Q: The target is an archaeal carbonic anhydrase, with this sequence: MASGADVLADLLKGCEKFRACEPPLERARHAKGQSPKAAVLYCSDSREVAEKLFSCEKRGEIFGIRLAGNVASEEAIQSAVYAVEHLHVPLLLVLGHSGCGAVGAKKKGGDKKLEKLLSLVEPDEKLNVREQVKRLIANEVIAGHIEAGKLLVAGAIHDLETGSITELVRVSSDSIELRH

The starting minibinder is: SKKKEFEKAVKELAEFLKKELKSLKGKDLLRNARIIMYDYIQGFGIIRLKSIDKKDGKIIYVYLISSDSGLRAEIIVTLKKDGSLDDVEWKSLN

Predicted starting complex, target first:
Amino acid sequence: MASGADVLADLLKGCEKFRACEPPLERARHAKGQSPKAAVLYCSDSREVAEKLFSCEKRGEIFGIRLAGNVASEEAIQSAVYAVEHLHVPLLLVLGHSGCGAVGAKKKGGDKKLEKLLSLVEPDEKLNVREQVKRLIANEVIAGHIEAGKLLVAGAIHDLETGSITELVRVSSDSIELRH
Amino acid sequence: SKKKEFEKAVKELAEFLKKELKSLKGKDLLRNARIIMYDYIQGFGIIRLKSIDKKDGKIIYVYLISSDSGLRAEIIVTLKKDGSLDDVEWKSLN
């Protein structure tokens, strides 16, 4: 059974492998700043890897906001505001997934050790995505960017069994649209 | 019938908008209108801002509401010059 120290050592070796393979000019370029094409609020589930799911293989394409249950907590909303206001992302995507542990815990009546987190979670994966989108569009800064036609806020769900991503809802300056 | 249920839902949305937006102005009003419409989207399918018109110092927002079965209606949100709510109306297009 691997210890925490052994796991840390393995992760640090992984960093050296990455560093050795990364072109030095690309590393220097990334040190100057970021310009992501989207902000994605998605679950901390270890099976959810946004860059892989969207085939975004270059560093810096996704501004990741990551919490168990893909909840729009106060800090998650502030991270989204940062991406919209300062990084000018044209898309803010809430990505839920099938078999979400946080949603499952909510369905089963909660978990006292996670009470604050689960208070933000809905007991259905699709409903949960829709509710987190609602919390984002209620924010004044995010709403302003939607109104100005600079931002699309969307919700989608990833089916871990099939690999498919299904859009659920879009909110733009001129429409609110259910996607089925 | 589906038509009666649809039109009842649109009427309810219009009445709720009129009630909730009464004390709001400008960008706060419009943001809250979007949140309210978002909450109702499950009953419809799409709400689209069809037009924004300015007339006699008022601003008139016309929202087209469409269902998957092709039912349609409009909700008309009228603002006074100062950005406060003048009225919310609806009409069937069926």

A: All structures and outcomes discussed here are computed, and none is a laboratory measurement.

Q: What does the first step, D28N+M37I in the binder, do?

A: Predicted affinity decreases sharply. N28 removes a negative charge near target E140, and I37 rests against target I176, which methionine only grazed. Both look helpful, so the contacts leave the loss unexplained. One possibility is that isoleucine, branched close to the backbone, fits poorly here in the binder's second helix.

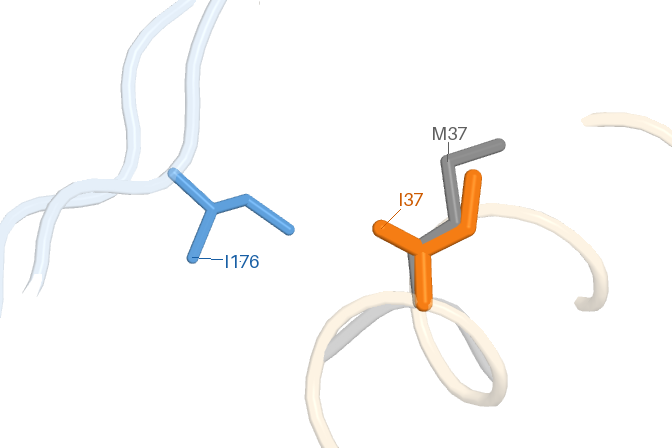
M37I beside target I176, with the old side chain gray, the new one orange and target residues blue. Here and below, any dashes link polar atoms that lie close in one sampled model; the text follows the consensus of the predictions, so the two can differ.

Q: And D28H+I35Y?

A: It ranks lower than the start, which remains the baseline. H28 makes no steady contact, and Y35 lies against target K134 and A138 as isoleucine did. Binder R31, however, leaves target A138 and E140 for E147. The bulky ring may disturb this stretch of helix.

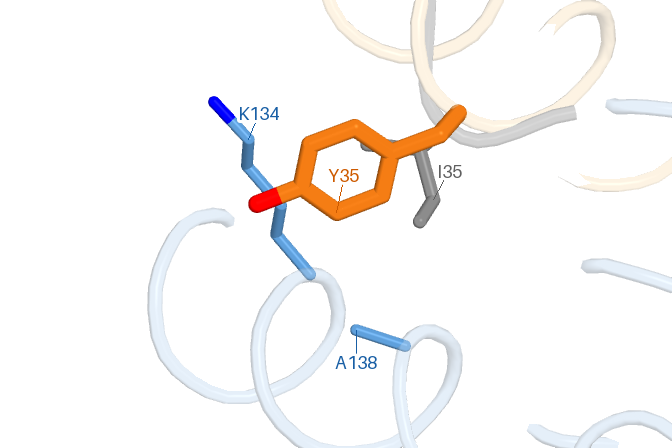
I35Y with target K134 and A138.

Q: What about Q42L+I47M?

A: The pair is predicted to impair binding. L42 touches target L178 instead of R130. M47, in the binder's first strand, keeps its backbone hydrogen bond to target I176 and adds packing there. But binder R31 loses its hydrogen bond to target A138, and binder R34 leaves target I146, which may outweigh the new hydrophobic contacts.

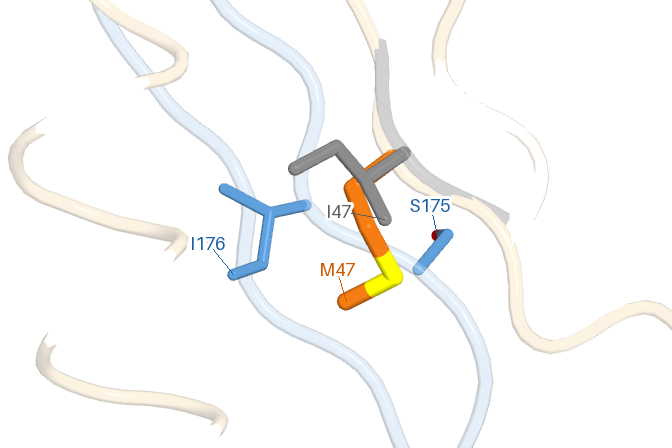
I47M with target S175 and I176.

Q: How does I46L+D68E fare?

A: Predicted binding is stronger, and this becomes the baseline. L46 sits against target E177 just as isoleucine did, while E68, in a loop, only brushes target H180, to which aspartate made a hydrogen bond. These contacts do not explain the gain, and neither replacement can be credited alone.

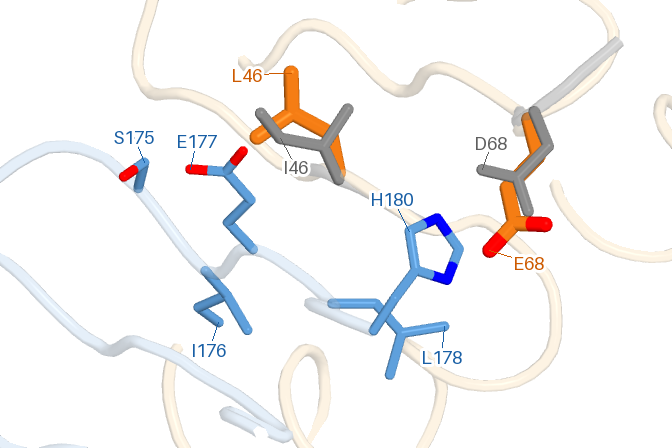
I46L and D68E with target S175 to L178 and H180.

Q: What happens with R31K+M37I?

A: It is predicted to bind much worse. K31 keeps arginine's hydrogen bond to the backbone of target A138 and forms a salt bridge with target E140, while I37 again meets target I176. Nothing there accounts for the drop, but M37I has now appeared in two large losses, making it the likelier cause.

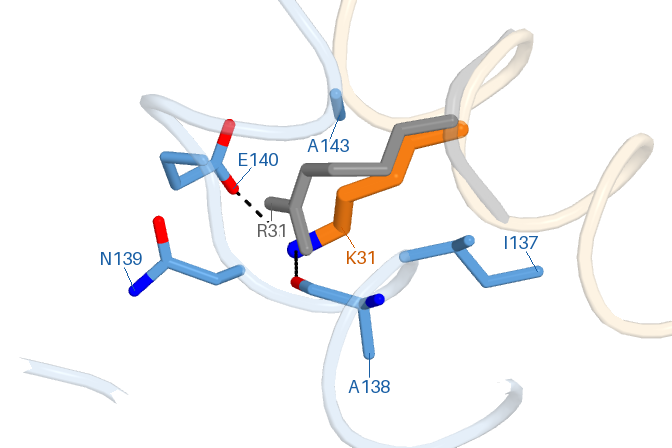
R31K with target I137 to E140 and A143.

Q: And R31E+G45S?

A: Predicted affinity decreases. E31 gives up the hydrogen bond to target A138 and brings a negative charge close to target E140, a plausible source of repulsion. S45 preserves glycine's backbone hydrogen bond to target L178.

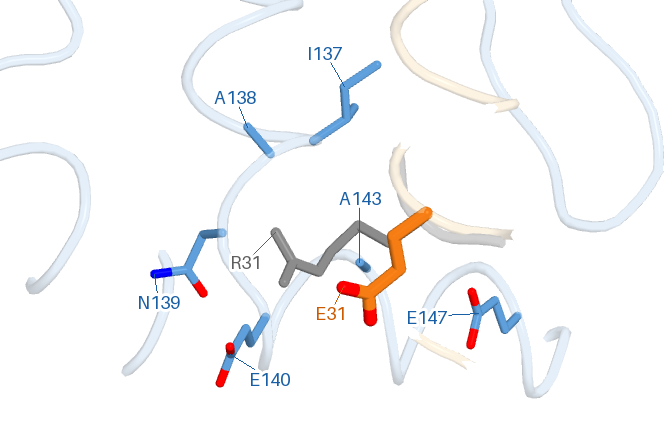
R31E with target I137 to E140, A143 and E147.

Q: What comes of Y38D+D39A?

A: It ranks far lower, and the complex cannot be placed with confidence. In the baseline, Y38 hydrogen-bonds to the backbone of target R130 and nestles among target V133, K134, I137, V169, V171 and I176. A small, charged aspartate probably cannot fill that largely hydrophobic pocket. Alanine also cannot make D39's salt bridge with target K134.

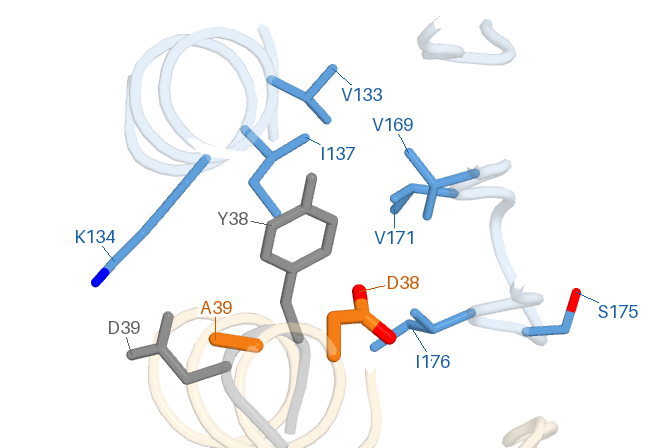
Y38D and D39A laid onto the baseline's pose, with target residues including V133, K134, I137 and I176.

Q: How about R31E+Q42V?

A: Predicted binding is weaker. E31 again loses target A138 and E140, keeping only A143. The shorter V42 touches target R130 but misses L178, which glutamine reaches in this baseline. Both replacements shed contacts, so either could contribute.

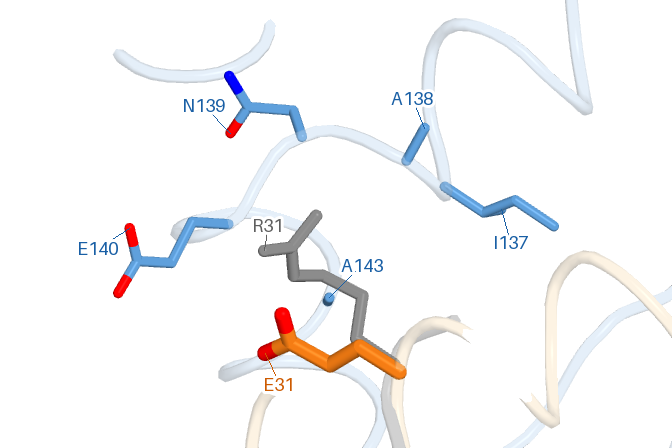
R31E with target I137 to E140 and A143.

Q: What does I35V+Y38W do?

A: It is predicted to impair binding severely. V35 retains target K134 and A138, and W38 keeps all of tyrosine's partners, though binder D39 no longer presses against target K134. Such similar contacts explain little, but the larger ring may crowd the pocket.

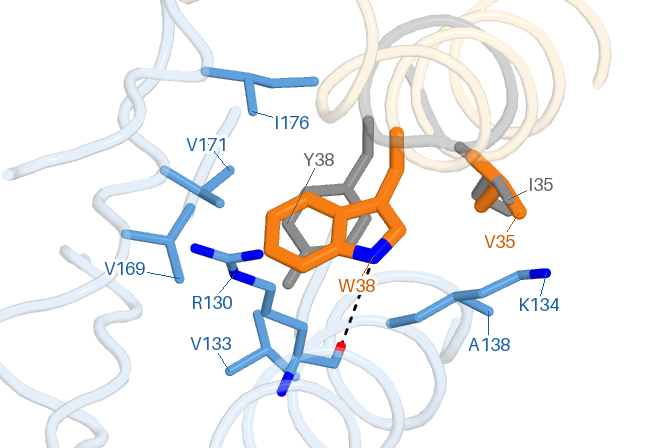
Y38W and I35V with target residues including R130, K134, A138 and I176.

Q: And I35V+Y61R?

A: Predicted affinity increases, so both replacements join the baseline. V35 adds target I137 to its contacts. In the binder's second strand, R61 forms a salt bridge with target E147, where tyrosine had no steady partner. Binder R34 also pairs with target E147 and reaches V171. Matching charges and snugger packing may both help, and the result points to tryptophan as the previous step's problem.

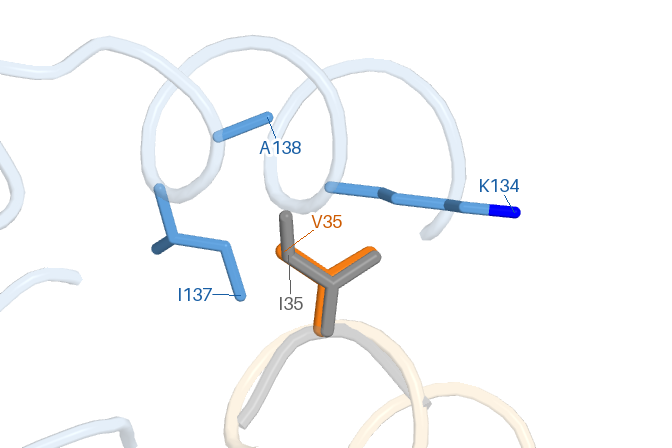
I35V with target K134, I137 and A138.

Q: What about L46K+R48K?

A: Predicted binding is essentially unchanged, and the baseline stays. K46 still lies along target E177, while K48 keeps target S175 and adds a salt bridge with D174. These strand positions seem to tolerate lysine, though the extra charge pair brings no net benefit.

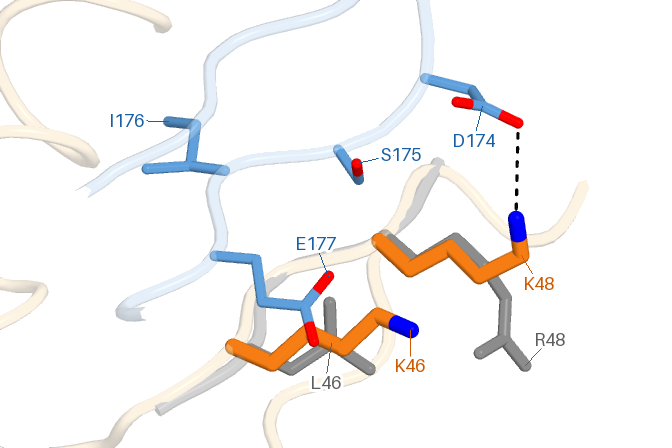
L46K and R48K with target D174 to E177.

Q: How does R31P+Q42E turn out?

A: It is predicted to bind worse. P31 touches only target A143, losing arginine's hydrogen bond to A138 and its salt bridge with E140 in this baseline; proline can also strain a helix. E42 gains a salt bridge with target R130 but lets go of L178, apparently too little compensation.

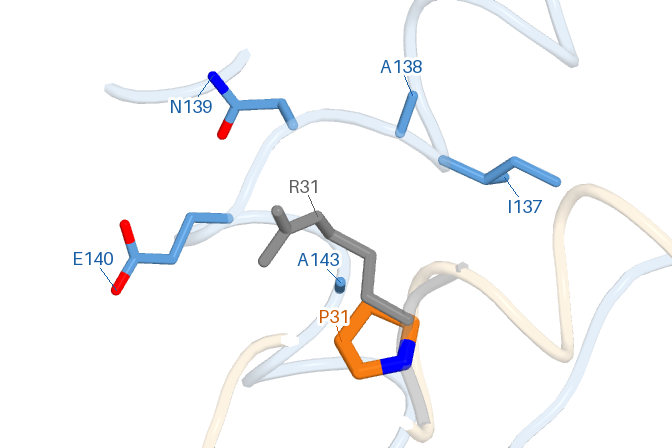
R31P with target I137 to E140 and A143.

Q: And V35Y+I41V?

A: Predicted affinity decreases steeply. Y35 loses target I137, while the smaller V41 still touches target I176 and L178. Farther away, binder R61 parts from target E147, and binder E68 loses the hydrogen bond to target H180 that it makes in the current baseline. Tyrosine at 35 may again be too bulky, though V41 could share the blame.

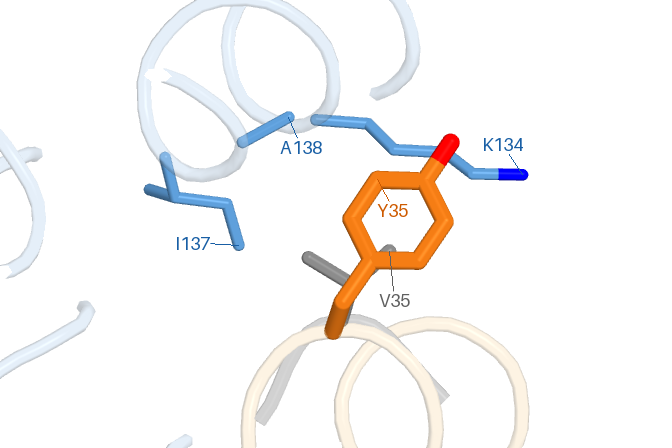
V35Y with target K134, I137 and A138.

Q: What follows from Y38W+E68Y?

A: It ranks much lower. W38 occupies the pocket without the hydrogen bond to target R130, and Y68 has no steady hold on target H180. Binder R34 and V35 lose hydrophobic contacts too. Both tryptophan variants suffer large losses, suggesting that the pocket suits tyrosine's size and hydroxyl.

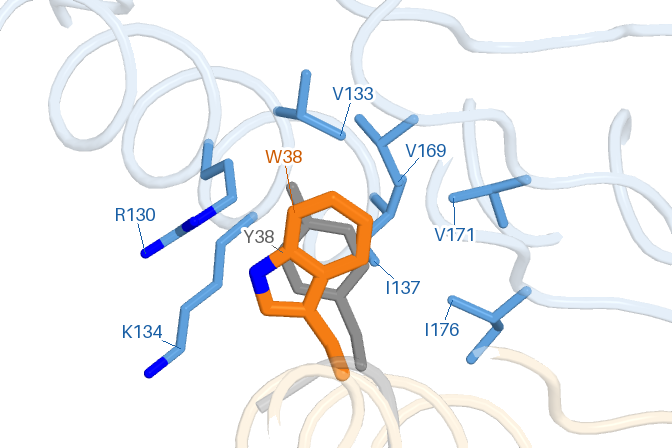
Y38W with target R130, V133, K134, I137, V169, V171 and I176.

Q: What about I47Y+R48T?

A: Predicted binding is far weaker. Y47 loses the backbone hydrogen bond to target I176, T48 hardly reaches target S175, and binder L49 stops packing against target D174. The replacements appear to loosen the pairing between the binder's strand and the target's.

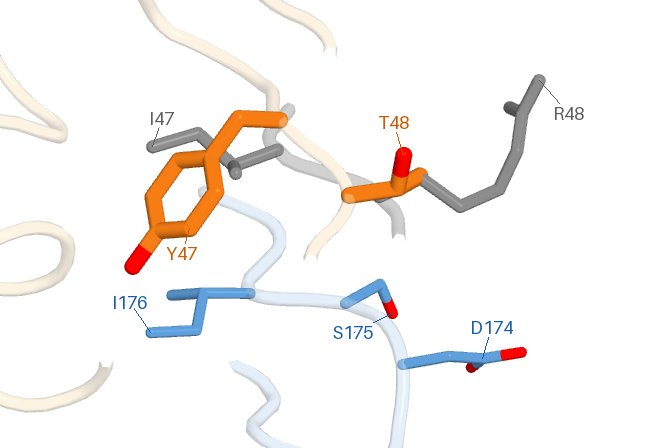
I47Y and R48T with target D174, S175 and I176.

Q: And E5K+E68D?

A: It ranks about level with the baseline, which is kept. Position 5, in the binder's first helix, has no steady target contact with either residue. D68 loses glutamate's hydrogen bond and packing with target H180, suggesting that this contact matters little.

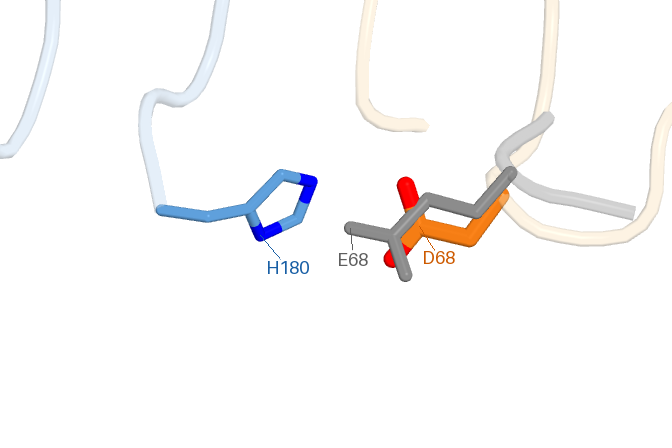
E68D with target H180.

Q: What does D28N+I47L do?

A: The pair is predicted to impair binding. N28 removes the like charge near target E140, and L47 keeps the backbone bond to target I176. Yet binder R34 loses target V171, and binder Q42 loses target R130. Leucine's different shape may shift the fit, although no replacement of D28 has come with a gain either.

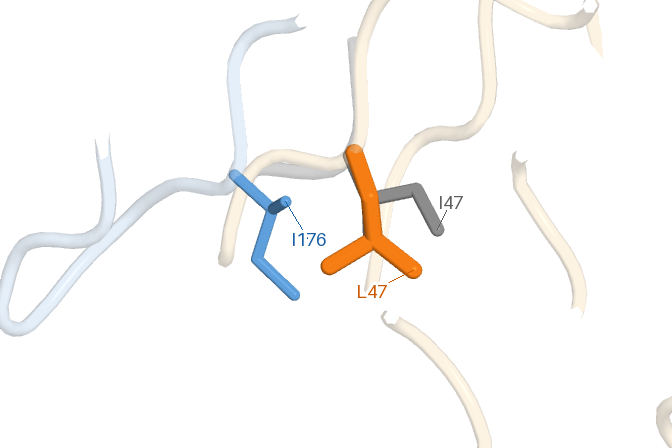
I47L with target I176.

Q: How does Y38E+G45S fare?

A: Predicted affinity decreases greatly, with no reliable arrangement of the two proteins. Glutamate would put a charge in the hydrophobic pocket that tyrosine fills, and S45's backbone bond to target L178 cannot be assessed. An earlier G45S variant kept that bond, so Y38E is the likelier cause.

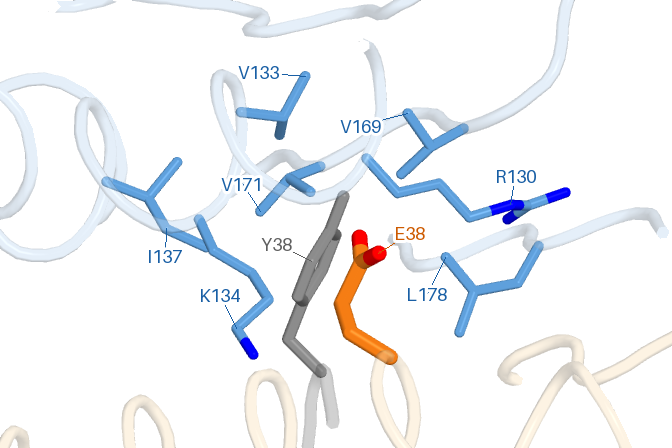
Y38E with target R130, V133, K134, I137, V169, V171 and L178.

Q: Which design is best overall?

A: The one carrying I35V+I46L+Y61R+D68E. It ranks far higher than the start and has a confidently predicted interface: SKKKEFEKAVKELAEFLKKELKSLKGKDLLRNARVIMYDYIQGFGLIRLKSIDKKDGKIIRVYLISSESGLRAEIIVTLKKDGSLDDVEWKSLN

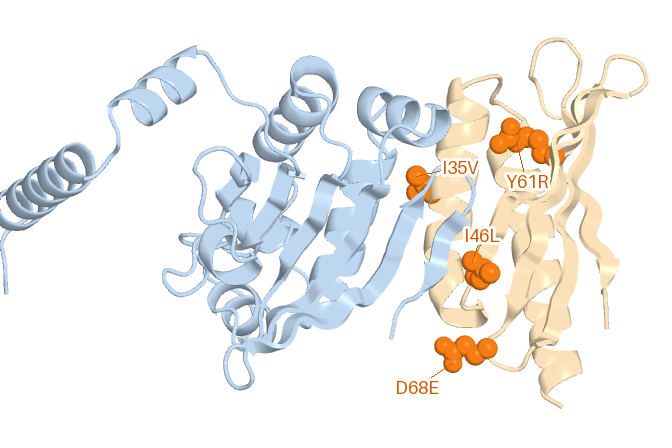
The whole final complex, with the target pale blue, the binder pale orange and side chains that differ from the start as orange spheres.

Q: What does this target want from a binder?

A: The predictions favor a helix and a strand working together. On the binder's helix, Y38 fills the hydrophobic pocket and hydrogen-bonds to target R130, flanked by compact hydrophobic V35 and I41, with Q42 spanning target R130 and L178. Binder G45, I47 and L49 make backbone hydrogen bonds to target L178, I176 and D174. Around these, charges are complementary: binder R31 meets target E140, binder R34 and R61 meet target E147, and binder D39 meets target K134. Binder positions 46, 48 and 68 seem more forgiving.

Since replacements came in pairs, the cautions are inferences. The predictions disfavor acidic residues or tryptophan at binder position 38, tyrosine at 35, isoleucine at 37, glutamate or proline at 31, and the substitutes tried for I47, especially where the strand pairing loosens.